Side-Chain Substitutions in a Minibinder Against a Thermonuclease Family Protein

The target, a thermonuclease family protein from Desulfobulbaceae, has the sequence: MSEAKSWTGNVYQVLDGDSIRVKNGKNRVEVRLYGIDAPEYNQPYGIAAKKYVKASILGKKVTVTPMDKDRYGRTVAWVQNDEESVNAGLVRNGYAWVYGKYCVDKVNCNNLKKLERKARRAGKGLWQSKESIPPWQWKRR

The starting design, an 82-residue minibinder, has the sequence: NVDVSGMSDDQKLALIEKLAEEYVVKAKAALAEAKAKGGRKAEDVIEDVFAQMVNDFGKQGLLPANASDLLDKYLEKMKALQ

Structure prediction before any mutation:
């Protein structure tokens, strides 16, 4: 019930590792990536997460699949420009945590969790250190 | 219209600099039109021109991974026209 129709647009700005701006015709939409949380800018791997997203989708056409709207009015969505969503790619490469409290789409969320486990075992990105602090704890510091 | 096959990232960045100046000119003209006619915020005019620039460069294959800082500089240049 929370999923709205998918739409396409062109990514013209990457704000951080989990936030982008997309133009859909004349509309400009701020999109937050569903089900994950990327490091903050001043957090280890924050710059790397942002670079990954830029390389993946900046200046490209994407499919946005809305799942929710947050308190700031952002569209919270899956974002895809190829076979794998950017959401999943961040997790696979160790640039984002799965944020399970808000990820209720069981099939796609289970896939994200599998990718996170693989990234942890491979020591990718965030998982190079056992003491990586997730963004919701980092913000409270 | 520009064939970017075979260009290095540095060559692409140099071409971006040349082409982006045309978008600064477009932003200046669009701001002047909006001021004359009213009804549009300068911020919205600038963001539309910037988004069009990024879209055009993306379609041409002109956005190497290291282009982001240069794009940010041109956004600031457009904002400075206000």
């Amino acid at each position: 019930m929370s999923e709205a129709k998918s739409w396409t647009g062109n990514v013209y700005q990457v704000l951080d590792g989990d936030s982008i701006r997309v133009k859909n015709g004349k509309n400009r939409v701020e999109v937050r990536l569903y089900g994950i949380d990327a490091p903050e800018y001043n957090q280890p791997y924050g710059i790397a997460a942002k670079k990954y997203v830029k390389a993946s989708i900046l200046g490209k056409k994407v499919t946005v699949t809305p799942m929710d709207k947050d308190r700031y009015g952002r569209t919270v969505a899956w974002v895809q420009n190829d076979e794998e969503s950017v959401n999943a790619g961040l997790v696979r490469n160790g640039y984002a945590w799965v944020y399970g409290k808000y990820c209720v789409d069981k099939v796609n969320c289970n896939n994200l969790k599998k990718l996170e486990r693989k990234a942890r075992r491979a020591g990718k990105g965030l998982w190079q250190s056992k003491e990586s602090i997730p963004p919701w704890q980092w913000k409270r510091r | 219209n520009v064939d970017v096959s075979g260009m290095s990232d540095d060559q692409k960045l140099a071409l971006i600099e040349k082409l982006a100046e045309e978008y600064v000119v477009k932003a200046k003209a669009a701001l002047a039109e909006a001021k004359a006619k009213g009804g549009r915020k300068a911020e919205d005019v600038i963001e539309d021109v910037f988004a069009q620039m990024v879209n055009d460069f993306g379609k041409q294959g002109l956005l190497p991974a290291n282009a982001s800082d240069l794009l940010d500089k041109y956004l600031e240049k457009m904002k400075a026209l206000q």

The site lies mostly on the target's strands, which contribute Asn10 through Gln13, Arg21, Lys23, Arg28, Gly59 and Lys60. Helical Lys54 and Ala55 and the loop residue Leu58 complete it. The binder meets this surface mainly with its second helix, setting acidic side chains against the target's Lys23 and Arg28 and nonpolar ones against its Tyr12.

All structures and binding effects here are computed, not measured. Each candidate is made by substitution in the incumbent, the best design so far, and is compared with it.

The first candidate has leucine in place of Glu47, on the second helix. The prediction is a large reduction in binding. The glutamate hydrogen-bonds to the target's Tyr12, forms a salt bridge with its Arg28 and lies against both. Leucine can make neither polar interaction, which probably explains why no reliable complex emerges.

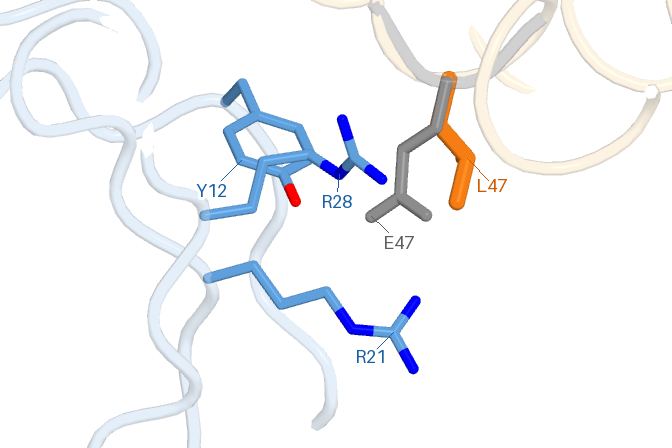
Leucine in place of Glu47, laid onto the earlier pose near target Tyr12, Arg21 and Arg28, with the old side chain gray, the new one orange and target residues blue. The close-ups each come from a single predicted structure, whose polar contacts are dashed; some don't hold up in repeat predictions, and the text doesn't count them.

The binder is altered by placing isoleucine at position 47 instead of glutamate. Its predicted grip on the target is greatly loosened. Again the model finds no dependable pose. Two differently shaped hydrocarbons give the same result, suggesting that nonpolar packing cannot replace the carboxylate.

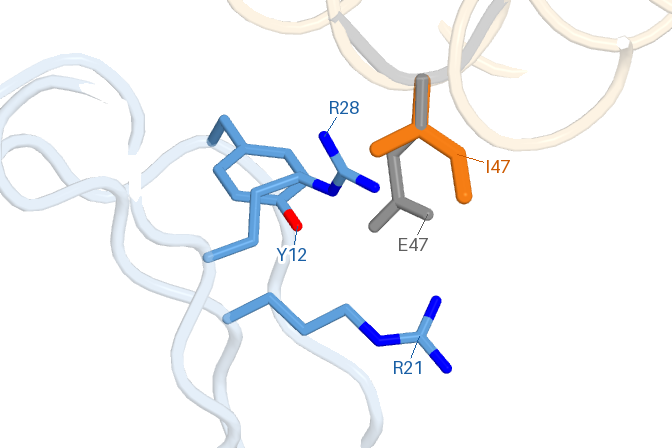
Isoleucine in place of Glu47, laid onto the earlier pose near target Tyr12, Arg21 and Arg28.

Serine in place of Asp48, the next residue along the helix, renders the binder far less potent in the model, with no settled pose. The aspartate forms salt bridges with the target's Lys23 and Arg28. Serine is polar but neutral, so polarity alone seems insufficient between these positive charges.

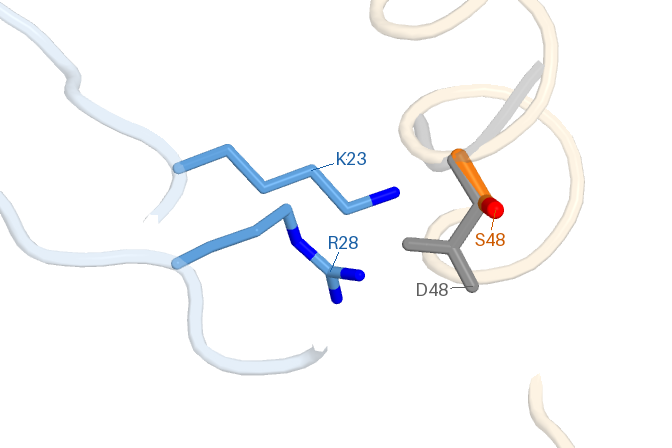
Serine in place of Asp48, laid onto the earlier pose near target Lys23 and Arg28.

Consider leucine in place of Asp48. It is predicted to reduce binding sharply, and the binder cannot be placed with confidence. Leucine resembles aspartate in branching and favors a helix, but it cannot form salt bridges. The missing charge is the likely cause, and the starting design remains the incumbent.

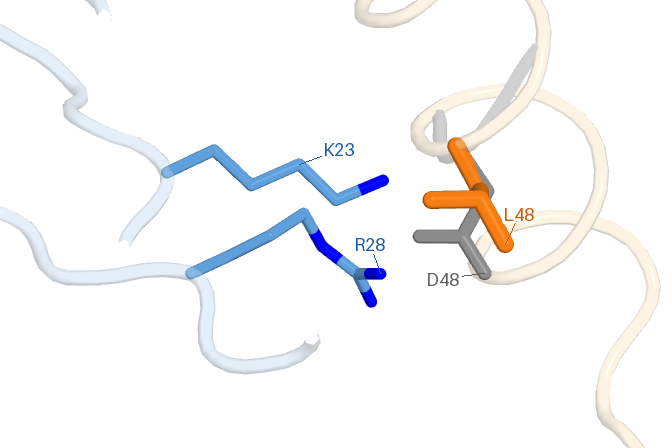
Leucine in place of Asp48, laid onto the earlier pose near target Lys23 and Arg28.

The second helix is altered by methionine in place of Phe50 and aspartate in place of Asn55. The modeled grip is tightened. Methionine rests on the target's Tyr12, as phenylalanine did. Asn55 merely lay against the target's Asn10, whereas aspartate hydrogen-bonds to it and reaches the target's Lys23, a suitable neighbor for an acid.

Elsewhere, the binder's Glu43 gains a salt bridge to target Arg21, Glu47 packs against that arginine, and Ala51 meets target Lys23, while the binder's Ser68 lets go of target Lys54. Neither substitution can be credited alone, and both pass into the new incumbent.

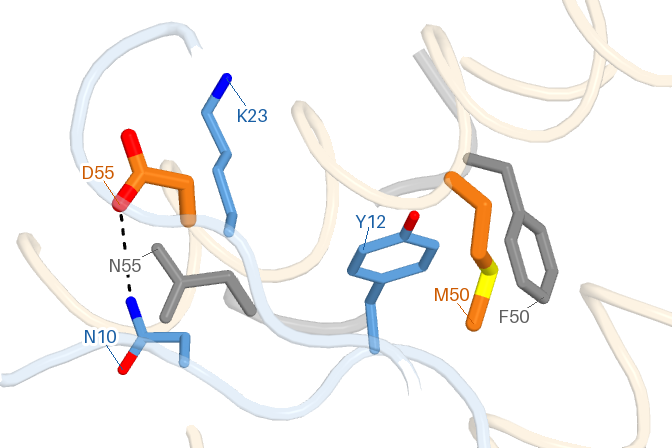
Methionine in place of Phe50 and aspartate in place of Asn55, with target Asn10, Tyr12 and Lys23.

Glutamate in place of Lys79, on the third helix, renders the binder less potent by prediction. Either side chain only grazes the target's Gln13, but the binder's Glu43 loses its bridge to target Arg21, and Ala51 leaves target Lys23. The effect appears indirect, and it shows that added negative charge need not help against a basic site.

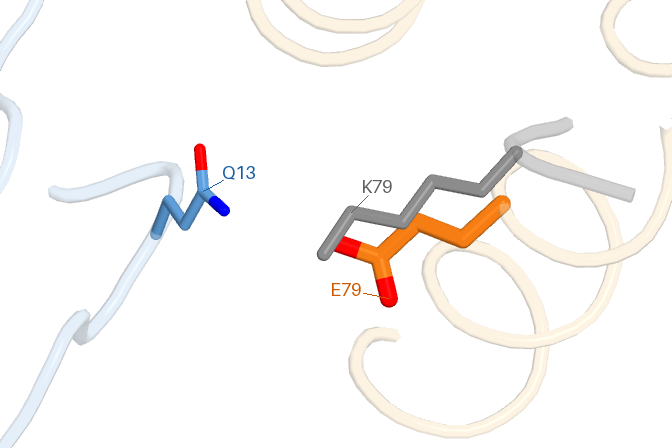
Glutamate in place of Lys79, with target Gln13.

Now take isoleucine in place of Leu63, in the loop after the second helix. It is predicted to enhance binding. Both isomers lie against the target's Gly59, so the contacts do not explain the gain, although branching nearer the backbone might steady the loop. Ile63 joins the incumbent.

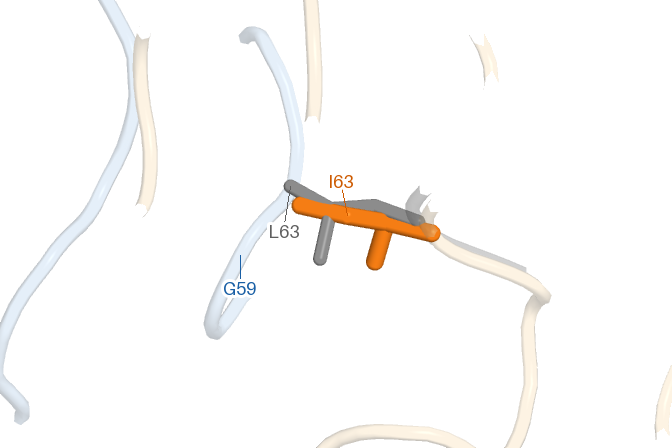
Isoleucine in place of Leu63, with target Gly59.

The binder is altered by serine in place of Met50. Its computed hold is greatly loosened. Methionine lies against the ring of the target's Tyr12, while serine makes no lasting contact and is probably too short and polar for the role. On the third helix, Leu75 leaves target Gln13, and Asp72 comes to touch target Lys54.

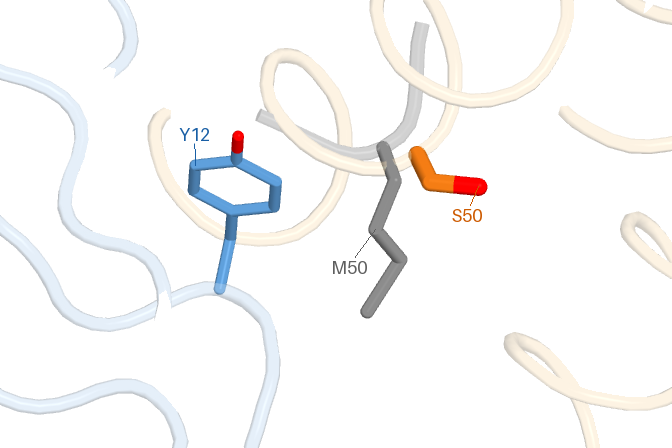
Serine in place of Met50, with target Tyr12.

Phenylalanine in place of Asp48, together with asparagine in place of Met50, renders the binder far less potent in the model. The old residues engaged the target's Arg28 and Tyr12, respectively. The binder now takes a different pose, with Phe48 against target Pro44, Ser129 and Glu131, and Asn50 just brushing target Ile47. Losing both a salt bridge and nonpolar packing plausibly dislodges it.

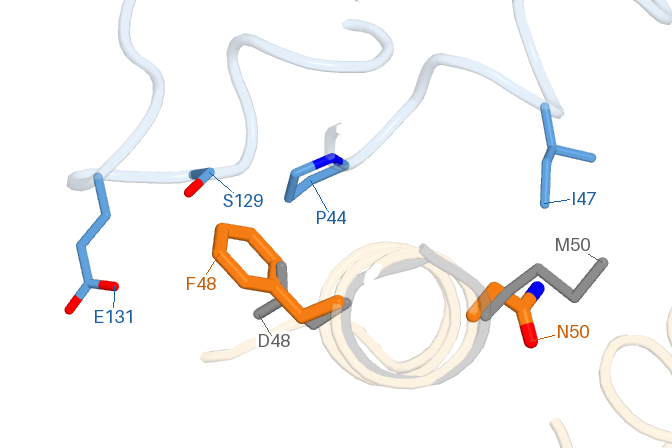
Phenylalanine in place of Asp48 and asparagine in place of Met50, with the old binder laid onto the new pose near target Pro44, Ile47, Ser129 and Glu131.

Another candidate has glutamate in place of Asp55. The prediction is reduced binding. The longer acid forms a salt bridge with the target's Lys23 and still touches its Asn10, but gives up the hydrogen bond there. The binder's Met50 also leaves target Tyr12, and Val54 and Ile63 leave target Gly59. One extra methylene seems to shift the helix at a cost the salt bridge does not repay.

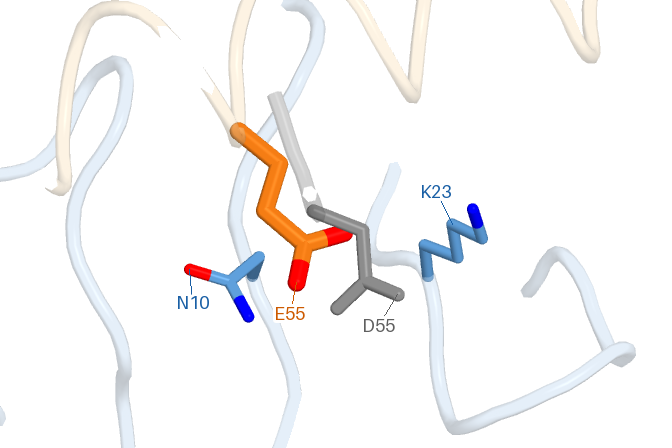
Glutamate in place of Asp55, with target Asn10 and Lys23.

The binder is altered by serine in place of Glu47. Its predicted grip is loosened. In the incumbent, glutamate hydrogen-bonds to the target's Tyr12 and forms salt bridges with its Arg21 and Arg28. Serine only skims these residues and target Gln13, and the binder's Asp44 loses its own bridge to Arg28. A pose survives, perhaps because a small polar group is better tolerated here than leucine or isoleucine, though those were tried in an earlier incumbent.

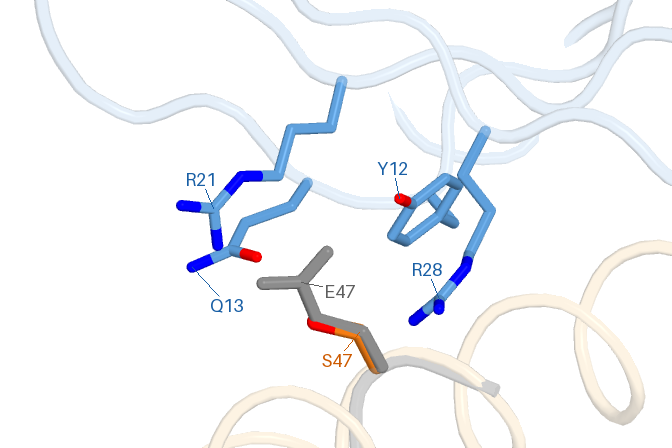
Serine in place of Glu47, with target Tyr12, Gln13, Arg21 and Arg28.

Tyrosine in place of Ala51, on the second helix, renders the binder far less potent by prediction, leaving no credible pose. The alanine's methyl group already reaches the target's Tyr12 and Lys23. With the surfaces so close, there is probably no room for a ring.

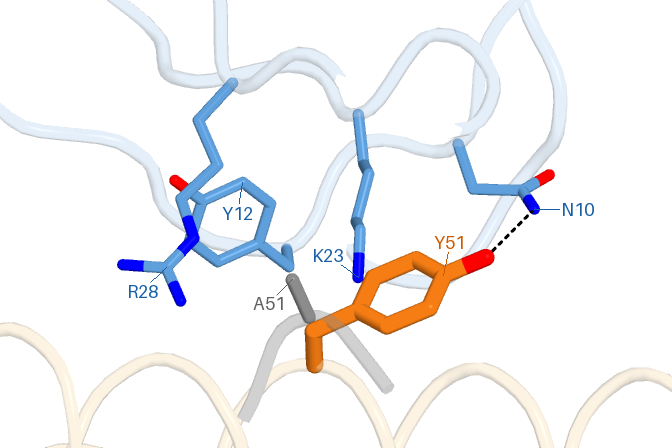
Tyrosine in place of Ala51, with target Asn10, Tyr12, Lys23 and Arg28.

Consider phenylalanine in place of the loop residue Ala65. It is predicted to reduce binding. Like alanine, it makes only glancing contact with the target's Ala55 and Lys60. The ring finds no new packing, though the contacts do not reveal why it does worse.

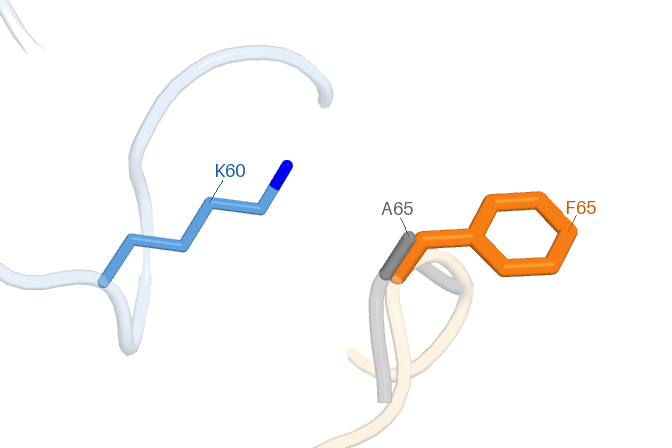
Phenylalanine in place of Ala65, with target Lys60.

The second helix is altered by asparagine in place of Gly58. The modeled grip is tightened. Glycine had no consistent contact, whereas asparagine lies against the target's Asn10 and hydrogen-bonds to the backbone of its Gly59. The binder's Gln52 also gains a hydrogen bond, and Asp55 a salt bridge, to target Lys23. The amide apparently fills an unused polar position and helps seat the helix. Asn58 joins the incumbent.

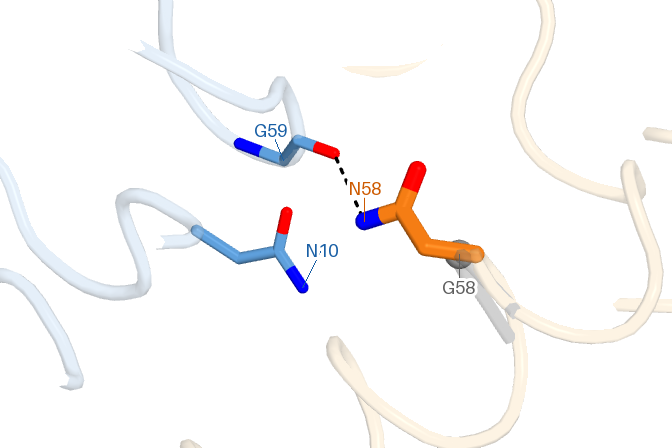
Asparagine in place of Gly58, with target Asn10 and Gly59.

Tyrosine in place of Val54, with methionine in place of Lys79, renders the binder far less potent in the model, and no trustworthy pose remains. Valine nestles among the target's Asn10, Tyr12 and Gly59, while Lys79 hardly reaches its Gln13. Crowding by tyrosine is the likelier cause, but the earlier substitution at 79 also lowered predicted binding, so methionine may contribute.

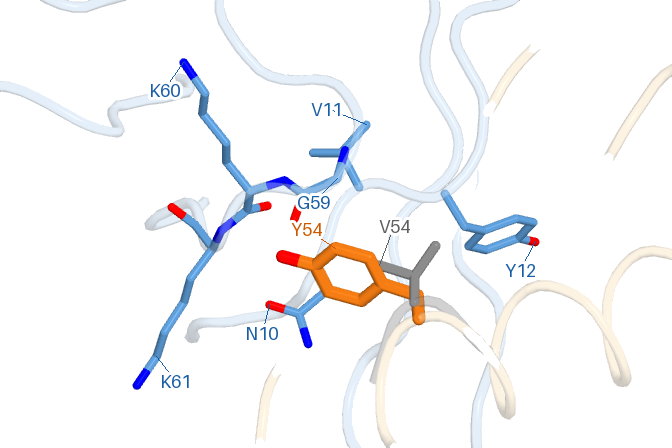
Tyrosine in place of Val54, laid onto the earlier pose near target Asn10, Val11, Tyr12, Gly59, Lys60 and Lys61.

Now take tryptophan in place of Asp48 and tyrosine in place of Ala65. The prediction is a large reduction in binding, with no convincing complex. Tryptophan cannot keep the salt bridge to the target's Arg28, and tyrosine adds bulk where alanine only grazed target Ala55 and Lys60. Earlier results at both positions suggest that either could be responsible.

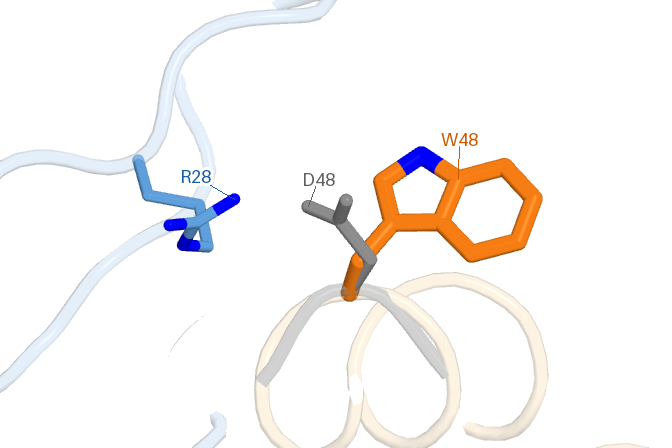
Tryptophan in place of Asp48, laid onto the earlier pose near target Arg28.

The binder is altered by phenylalanine in place of Met50 and tyrosine in place of Ala65. Its predicted grip is loosened. The pose changes: position 50 leaves the target's Tyr12 for its Tyr41, Asn42 and Ile47, and position 65 leaves the target's Ala55 and Lys60 for its Ile133 and Arg141. Phe50 suited the original pose in the starting design, which casts suspicion on Tyr65 without isolating it.

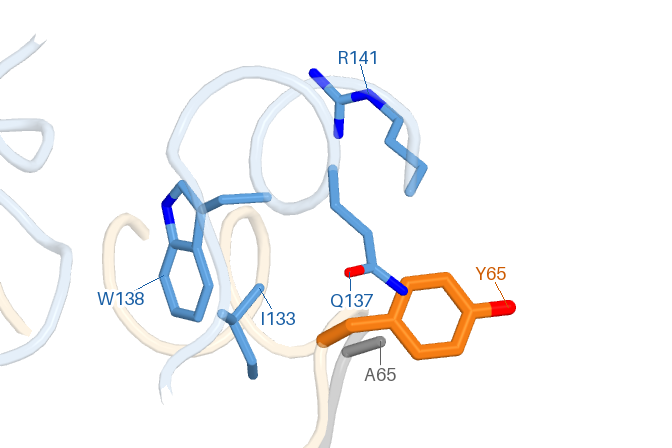
Tyrosine in place of Ala65, with the old binder laid onto the new pose near target Ile133, Gln137, Trp138 and Arg141.

The best design carries Met50, Asp55, Asn58 and Ile63. It is predicted to bind far better than the starting design, with a confidently modeled interface. Its sequence is: NVDVSGMSDDQKLALIEKLAEEYVVKAKAALAEAKAKGGRKAEDVIEDVMAQMVDDFNKQGLIPANASDLLDKYLEKMKALQ

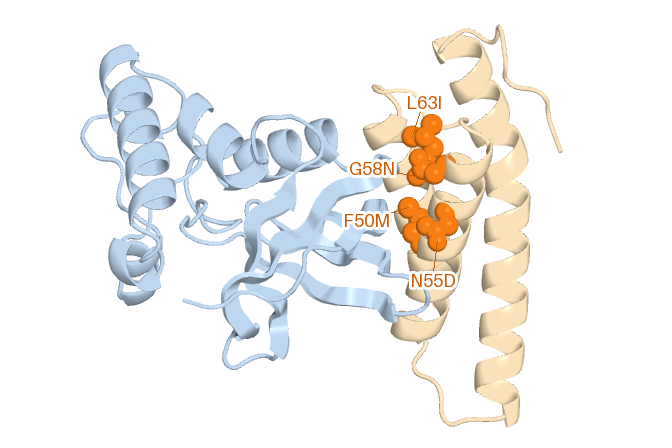
The whole final complex, with the target pale blue, the binder pale orange and the side chains that differ from the start as orange spheres.

Against this target, the predictions favor a helix that combines acidic side chains with close nonpolar packing. The binder's Glu47 engages target Tyr12, Arg21 and Arg28, while Asp44 and Asp48 also pair with Arg28. Position 50 calls for a sizable nonpolar side chain on Tyr12, with compact Ala51 and Val54 beside it. Farther along, short polar residues are preferred: Asp55 for the target's Asn10 and Lys23, and Asn58 for its Gly59 backbone. Isoleucine is favored over leucine at 63. The third helix adds largely untested support, with Ser68 and Leu71 on target Leu58, Asp72 on target Lys54 and Leu75 on target Gln13.

The predictions disfavor removing the charge at binder position 47 or 48, placing a small polar residue at 50, lengthening the acid at 55 and reversing the charge at 79. Aromatic rings are best avoided at 51 and 65, and probably at 54. New contacts appear most useful when they leave the existing fit around the target's Tyr12 intact.